# A nanobody against an AraC-type arabinose-binding/dimerisation domain

A tryptophan on one of the target's strands stands beside a patch of methionine, valine and aromatic side chains, with acidic loops nearby. This site belongs to an AraC-type arabinose-binding/dimerisation domain-containing protein from Actinomycetes, and the binder is a nanobody (VHH) of 115 residues. All structures and changes in binding described here are computed predictions, and none is a measurement.

Target sequence, possibly one domain of the protein: MSTSLSNQSPASTQRPEHASIVDPDAHQVLFENEHVRVIHARASHGWESAMHSHPPMLVVNLGSGRQKVTWADGATQIVDLNPGAVVWQDDAFDHAWELLAGEVNVILVEVKSANVREQASGGGG

Starting nanobody: QLQLVESGGGLVQAGGSMRLSCAASRNISDLTMGWHRQAPGKQRELVAKINMWSVKYADSVKGRFTISRDNTKNTVYLQMNSLKVEDTAVYYCAAKNGPDDWDYWGQGTQVTVSS

Structure prediction before any mutation:
């Protein structure tokens, strides 16, 4: 019998698990080494992705969609996903999202470098 | 190319609330947007930033300030609650694409918090 931990979902004050653990059906790991983790994020049909974590990353958007994003503090925002957009996420973060229209079709290139530092949340700047 | 115009500043009593707006001349959904402030005699500091999937706040404003945006109006907001005298500053809207310096800046709007 294989050991399955498919239902592990931290809901405490600790950071949530990584996107590929919390929401594996929408977050497929394509490649991983000691430097980067490459994820193909895909969703349709009103998908809801529970709160999960990411390290800093480059986002390459391939699809057209609209999300309601919920951040760690509970605040929300509507996000449009525009094909061809390339966005740098320079801090580790936690978020949830709900797909309101269209699709999620995104390549995430997550950076594992130990030298990335949080700036805005760490003490004003 | 990209113009940013802040509005909504003014005089407010300590403990009060105020909402700043930043109107952009074009679509901003793919940019990192931020609010910075500069108090007299101090260096400009980042107050809050928002990008596609995350938001960050300076520790001094967490729980009191909320950054948000409305892509249909190309507008970024800063809701400021529980204002303190030390929040007095000129507030600037800024934008960038990438990890480097902020590329675009508004002209600023004065916020004055009186005790």
């Amino acid at each position: 019998m294989s050991t399955s931990l498919s239902n592990q979902s931290p809901a405490s004050t600790q950071r949530p698990e990584h996107a590929s653990i919390v929401d594996p059906d929408a977050h497929q790991v394509l490649f991983e080494n000691e430097h980067v983790r490459v994820i193909h994020a895909r969703a349709s049909h009103g998908w809801e992705s529970a709160m999960h974590s990411h390290p800093p990353m480059l986002v390459v958007n391939l699809g057209s969609g609209r999300q309601k994003v919920t951040w760690a503090d509970g605040a929300t925002q509507i996000v449009d996903l525009n094909p061809g957009a390339v966005v740098w996420q320079d801090d580790a973060f936690d978020h949830a999202w709900e797909l309101l229209a269209g699709e999620v079709n995104v390549i995430l290139v997550e950076v594992k470098s130990a030298n990335v530092r949080e700036q805005a949340s760490g003490g004003g700047g | 190319q990209l113009q940013l115009v802040e509005s909504g500043g003014g005089l407010v009593q300590a403990g009060g609330s105020m909402r700043l707006s930043c109107a952009a001349s074009r679509n901003i959904s793919d940019l990192t947007m931020g609010w910075h402030r500069q108090a007299p005699g101090k260096q400009r500091e980042l107050v809050a930033k928002i990008n596609m999937w995350s938001v960050k706040y300076a520790d001094s404003v967490k729980g009191r300030f909320t950054i948000s945006r409305d892509n249909t109006k190309n507008t970024v907001y800063l809701q400021m609650n529980s204002l303190k005298v030390e929040d007095t500053a000129v507030y600037y809207c800024a934008a960038k694409n990438g990890p480097d310096d902020w590329d675009y800046w508004g002209q600023g709007t004065q916020v004055t918090v009186s005790s």

Numbering runs sequentially along each chain and follows no antibody scheme. At the start, binder I50 and V55 in CDR2 lie against that tryptophan, target W71, while binder W53 reaches into the hydrophobic patch. Binder N51 and S54 hydrogen-bond to target Q89, and binder K49 and K96 form salt bridges with the loop carrying target D90 and D91. CDR1 meets target N82 and A85, and CDR3 meets target W88.

Each variant makes one replacement in the baseline, meaning the best design so far, and is compared with it.

## CDR3 and the aromatic residue of CDR2

G to N at position 98, in CDR3, is predicted to weaken binding. The glycine only grazes target W88, and the asparagine variant cannot be placed reliably on the target. The loop may need glycine's small size or backbone freedom, but there are no dependable new contacts to check this against. The starting design remains the baseline.

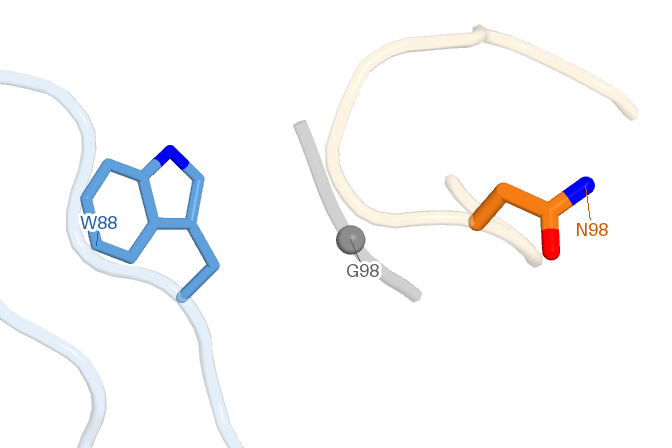
G to N at position 98 near target W88, with the old side chain in gray, the new one in orange and the target residue in blue. The close-ups each come from a single predicted structure, whose polar contacts are dashed; the discussion ignores those that don't recur across predictions.

W to F at position 53, in CDR2, is predicted to strengthen binding. The tryptophan contacts target M57, V59, L81, F93, H95, V106 and L108, and hydrogen-bonds to target Q67. In a shifted pose, phenylalanine keeps target M57, V59 and F93, adds V87 and Q89, and retains a backbone hydrogen bond to target W71. The smaller ring may let the loop settle better while still covering hydrophobic surface. F53 joins the baseline.

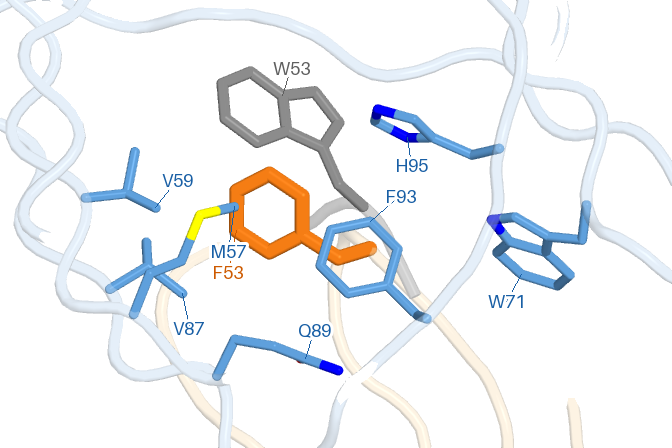
W to F at position 53 among target M57, V59, W71, V87, Q89, F93 and H95.

With P to V at position 99, in CDR3, predicted affinity increases. The proline rests on target W88, whereas valine has no lasting contact with the target. The nanobody repositions, bringing its S29 to target D80, its F53 to target H95 and its framework R69 into a hydrogen bond with target Q77. Some contacts go, including the salt bridge from binder K49 to target D91. The benefit seems indirect, perhaps from relaxing the loop, and V99 is carried forward.

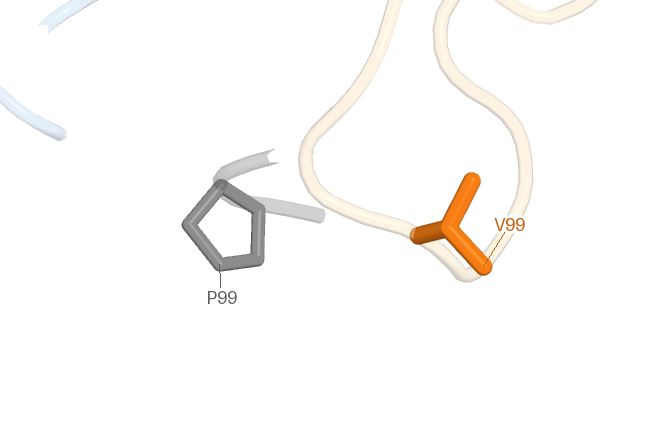
P to V at position 99, with the old binder laid onto the new pose and no target residue close enough to draw.

## CDR2 along the strands and the acidic loop

K to N at position 56 is expected to hurt. The lysine lies against target D91 and forms a salt bridge with it, while the shorter, neutral asparagine hardly reaches it. Binder R69 also loses its hydrogen bond to target Q77. Removing a positive charge beside an acidic loop is the likely cost, and K56 stays.

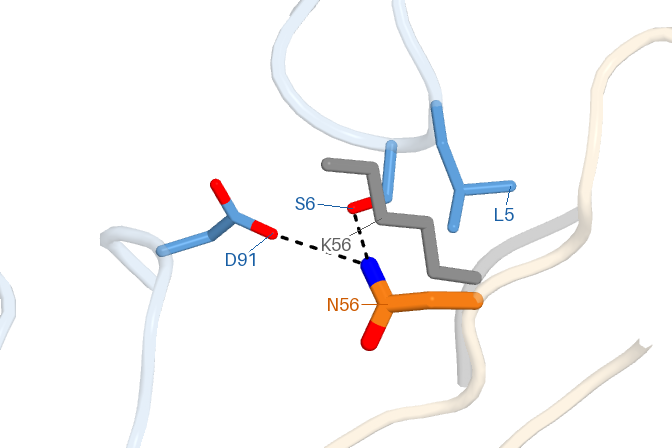
K to N at position 56, with target L5, S6 and D91.

Predicted affinity is much lower after M to L at position 52. Leucine keeps the methionine's contact with target V79 and adds V87, but the pose changes. Binder K49 and K96 gain salt bridges, while binder S29, K56 and R69 lose interactions with target D80, D91 and Q77, respectively. A branched side chain may fit less easily than flexible methionine, although this exchange of contacts does not explain so large a drop. The baseline keeps M52.

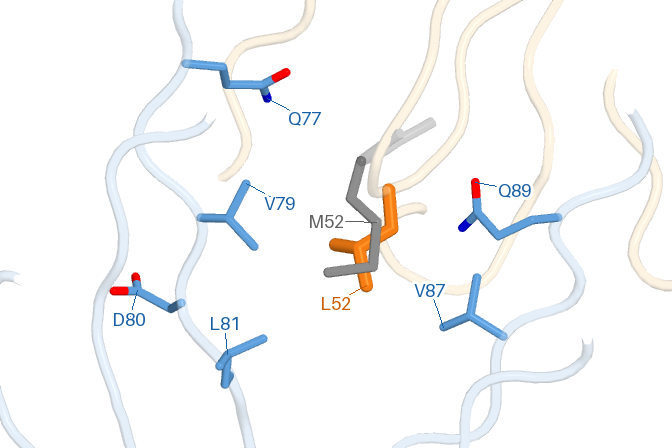
M to L at position 52, near target Q77, V79, L81 and V87.

S to H at position 54 leaves predicted affinity about the same. Both side chains hydrogen-bond to target Q89, and histidine also leans on target D91. There appears to be room for a larger polar residue, but the added contact brings no evident benefit, so serine is retained.

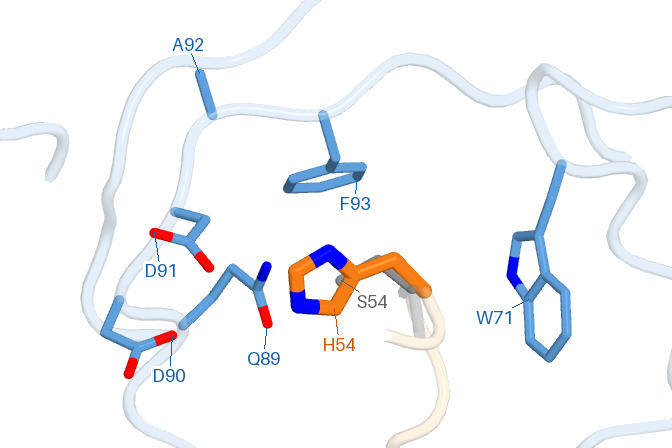
S to H at position 54, with target W71 and the stretch from Q89 to F93.

N to V at position 51 is predicted to weaken binding. Asparagine hydrogen-bonds to target Q89; valine sits against that residue and bonds to it through the backbone. As the nanobody shifts, its I50 leaves target W71 and its M52 trades target V79 for V59. Gains elsewhere, such as a hydrogen bond from binder S29 to target N82, apparently do not compensate. The polar side chain may help align CDR2, and N51 stays.

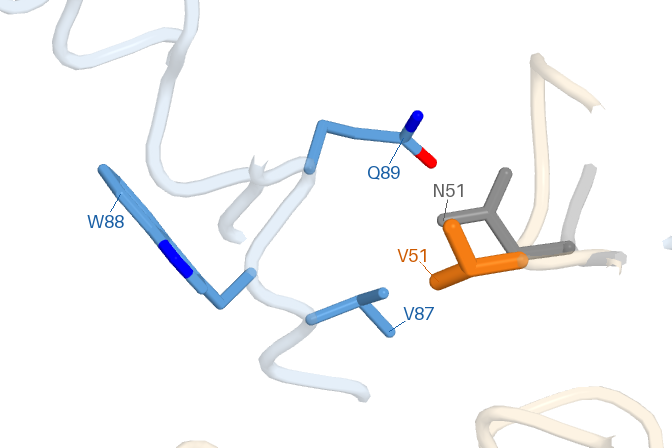
N to V at position 51 beside target V87, W88 and Q89.

## The flanking loops and the hydrophobic patch

Predicted affinity decreases with N to P at position 27, in CDR1. The asparagine lightly brushes target D80 and N82, and proline makes no persistent contact. Little direct contact is lost, so the cost may come partly from proline restricting the backbone. The replacement is dropped.

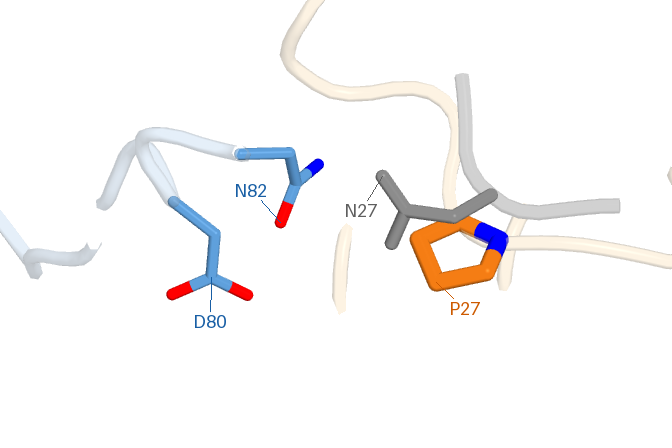
N to P at position 27, with target D80 and N82.

D to T at position 100, in CDR3, is expected to hurt. The aspartate has only marginal contact with target W88, and threonine holds no steady contact at all. The hydrogen bond from binder R69 to target Q77 also disappears, suggesting an effect that spreads beyond CDR3. D100 remains.

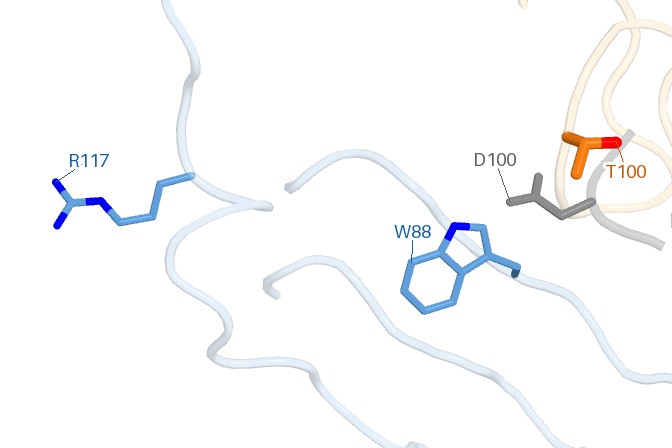
D to T at position 100, with target W88 and R117.

D to I at position 30, in CDR1, is predicted to weaken binding greatly. The aspartate sits against target A85, while the isoleucine variant yields no trustworthy arrangement of the complex. A neighbouring alanine is evidently not enough to make a hydrophobic replacement suitable, though the contacts do not show why. The baseline is unchanged.

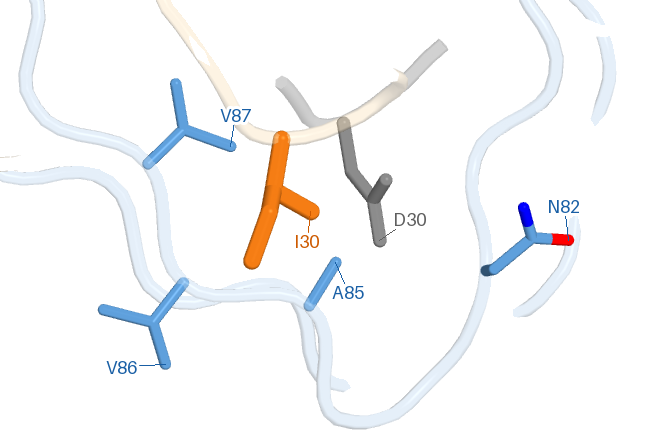
D to I at position 30 near target N82, A85, V86 and V87.

For T to S at position 32, also in CDR1, predicted affinity is much lower. Both residues just skim target W88, so local contacts do not account for the result. The pose does move, which suggests that threonine's methyl group helps support the shape of the binding loops. T32 is kept.

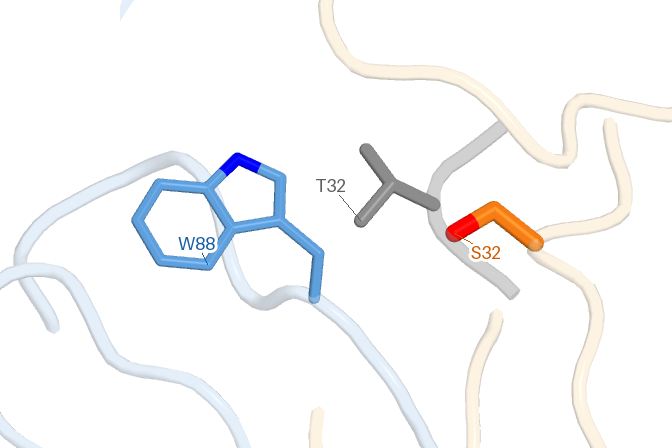
T to S at position 32 beside target W88.

F to G at position 53, in CDR2, is expected to hurt badly. The baseline phenylalanine nestles among target M57, V59, Q89, F93 and H95, and without it the nanobody has no reliable placement. Glycine probably leaves the hydrophobic patch uncovered and loosens the loop. Alongside the tryptophan result, this suggests a preference for a ring of moderate size, and F53 stays.

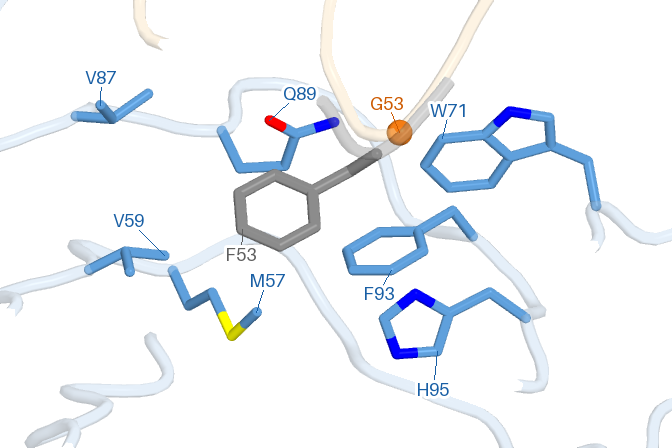
F to G at position 53 among target M57, V59, Q89, F93 and H95.

Predicted affinity decreases sharply with I to F at position 28, in CDR1. Neither side chain engages the target consistently, yet binder D30 loses contact with target A85, and binder F53 with target H95. Isoleucine may support the loop from within, where a bulky ring would disturb its neighbours. The variant is set aside.

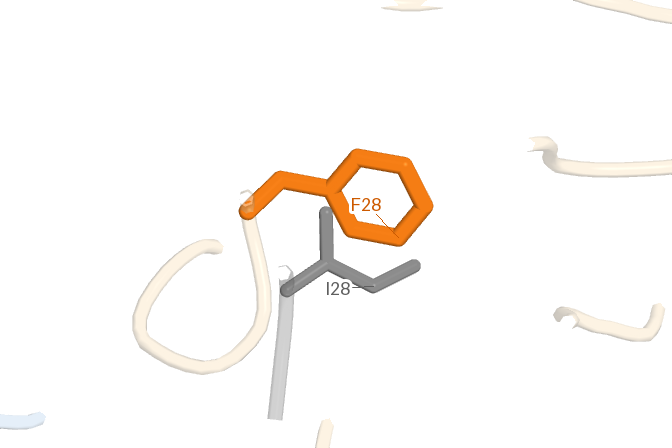
I to F at position 28, with no target residue near enough to draw.

S to F at position 29, in CDR1, is predicted to weaken binding substantially. The serine fits against target D80, whereas the modelled position of the phenylalanine variant is too uncertain to interpret. A large nonpolar ring plausibly suits neither the space nor the charge next to this aspartate. S29 is retained.

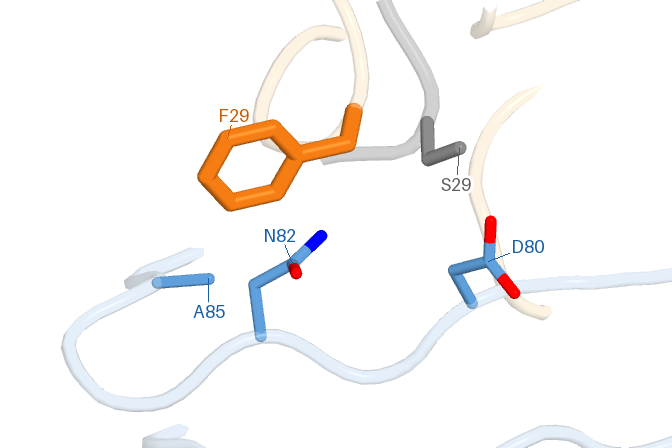
S to F at position 29, with target D80, N82 and A85.

S to W at position 29 gives a much lower predicted affinity. In place of the serine's close approach to target D80, there is again no dependable pose. Tryptophan can donate a hydrogen bond, unlike phenylalanine, so their similar outcomes point to bulk as the likely problem. The baseline keeps serine.

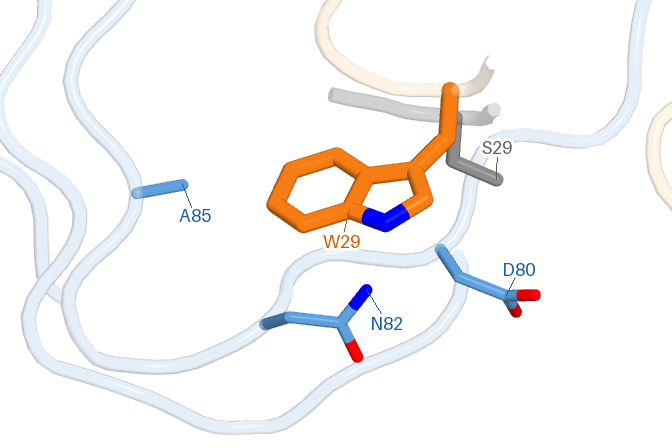
S to W at position 29, with target D80, N82 and A85.

## Around target W71, D80 and W88

V to A at position 55, in CDR2, is expected to help. Both side chains touch target W71. With alanine, binder N27 gains a hydrogen bond to target D80, binder S29 reaches target V79, and the binder's framework N71 hydrogen-bonds to target Q77. Binder F53 gives up its backbone hydrogen bond to target W71. Less bulk against the tryptophan may let other parts of the nanobody sit closer. A55 enters the baseline.

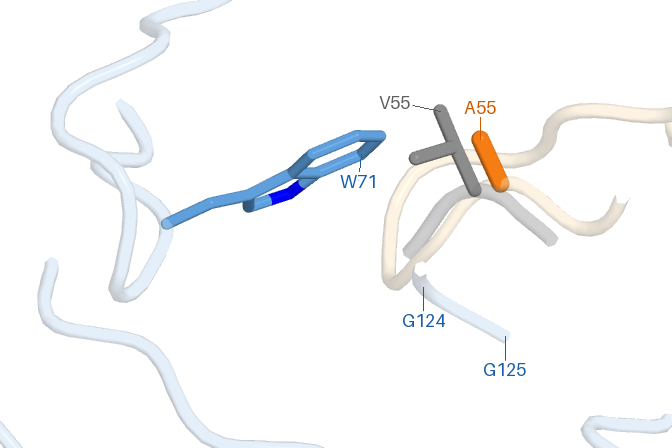
V to A at position 55, with target W71, G124 and G125.

With A to I at position 55, predicted affinity decreases. Isoleucine still meets target W71, but the binder's framework T72 loses contact with target I78. Alanine thus fares better than both branched residues, consistent with extra bulk here holding the nanobody away. A55 stays.

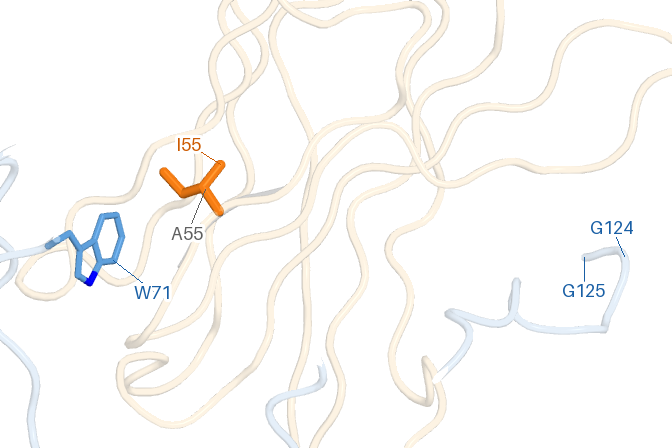
A to I at position 55, with target W71, G124 and G125.

S to R at position 29, in CDR1, is predicted to weaken binding greatly. In this baseline, serine lies against target V79 and D80 and hydrogen-bonds to the latter's backbone. Arginine instead contacts target N82, in an altered pose. Binder K49 and F53 gain interactions, but binder N27 and M52 lose hydrogen bonds, and binder K56 loses its salt bridge to target D91. As with the aromatic replacements, size appears to be the obstacle, even with a charge complementary to target D80. S29 remains.

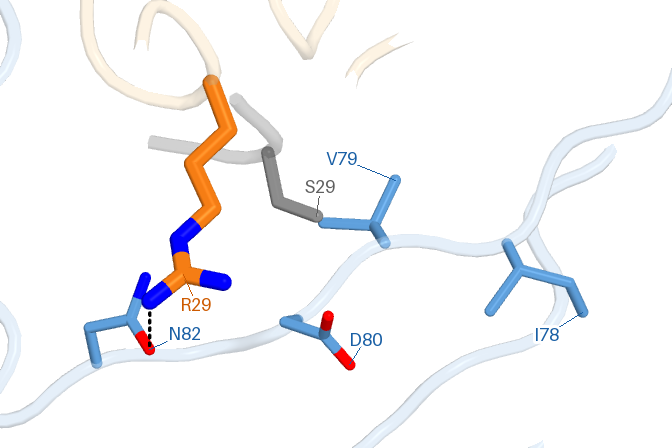
S to R at position 29 near target I78, V79, D80 and N82.

Predicted affinity is lower with D to W at position 100, in CDR3. Where aspartate scarcely reaches target W88, tryptophan rests on target Q119, and binder V99 gains contact with target W88. These added contacts do not explain the decline. Since threonine also fares worse, the aspartate's charge or its influence on loop shape may matter, and it is kept.

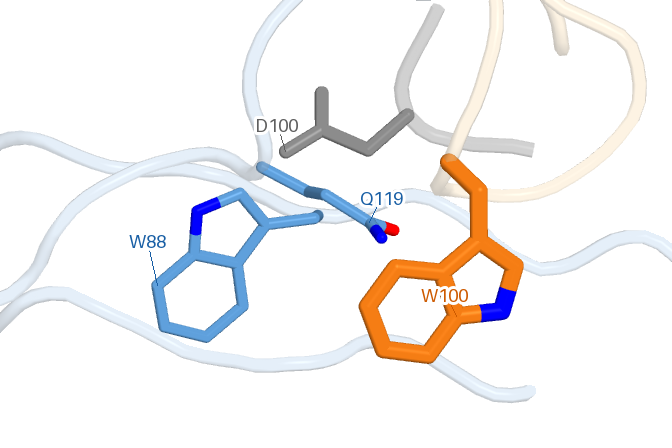
D to W at position 100, with target W88 and Q119.

## The whole interface

The best design combines W to F at position 53, V to A at position 55 and P to V at position 99. Its predicted affinity is much higher than that of the starting nanobody, and its interface is modelled with moderate confidence.

Final nanobody: QLQLVESGGGLVQAGGSMRLSCAASRNISDLTMGWHRQAPGKQRELVAKINMFSAKYADSVKGRFTISRDNTKNTVYLQMNSLKVEDTAVYYCAAKNGVDDWDYWGQGTQVTVSS

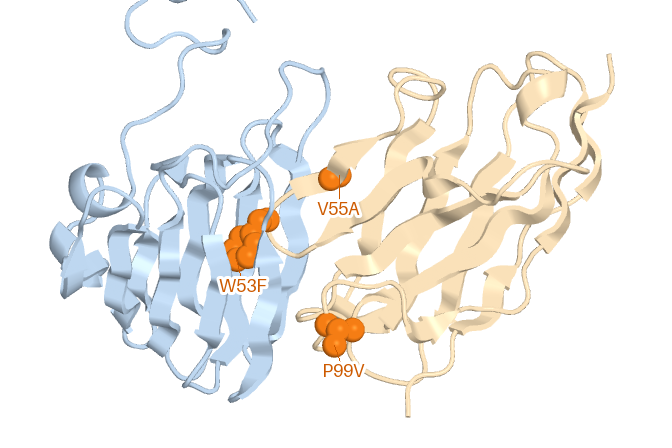
The whole final complex, with the target in pale blue, the binder in pale orange and the side chains that differ from the start as orange spheres.

The predictions favor an interface centred on the binder's CDR2. Phenylalanine at position 53 covers the patch around target M57, V59 and F93, and flexible methionine at 52 meets target V79. Alanine at 55 joins binder I50 against target W71. Polar side chains at 51 and 54 hydrogen-bond to target Q89, while lysines at 49 and 56 pair with target D90 and D91.

Around this centre, the predictions favor a small serine at binder position 29 and asparagine at 27, both next to target D80, with aspartate at 30 against target A85. The binder's framework R69, N71 and T72 extend the interface along target Q77 and I78. In CDR3, valine is preferred to proline at 99.

The changes to avoid, according to these predictions, are bulky residues at binder positions 29 and 55, loss of the ring at 53, leucine at 52, aliphatic replacements at 30 and 51, and loss of the positive charge at 56. Binder I28, T32, G98 and D100 make little direct contact, yet every replacement tried there is predicted to weaken binding, so they are worth preserving too.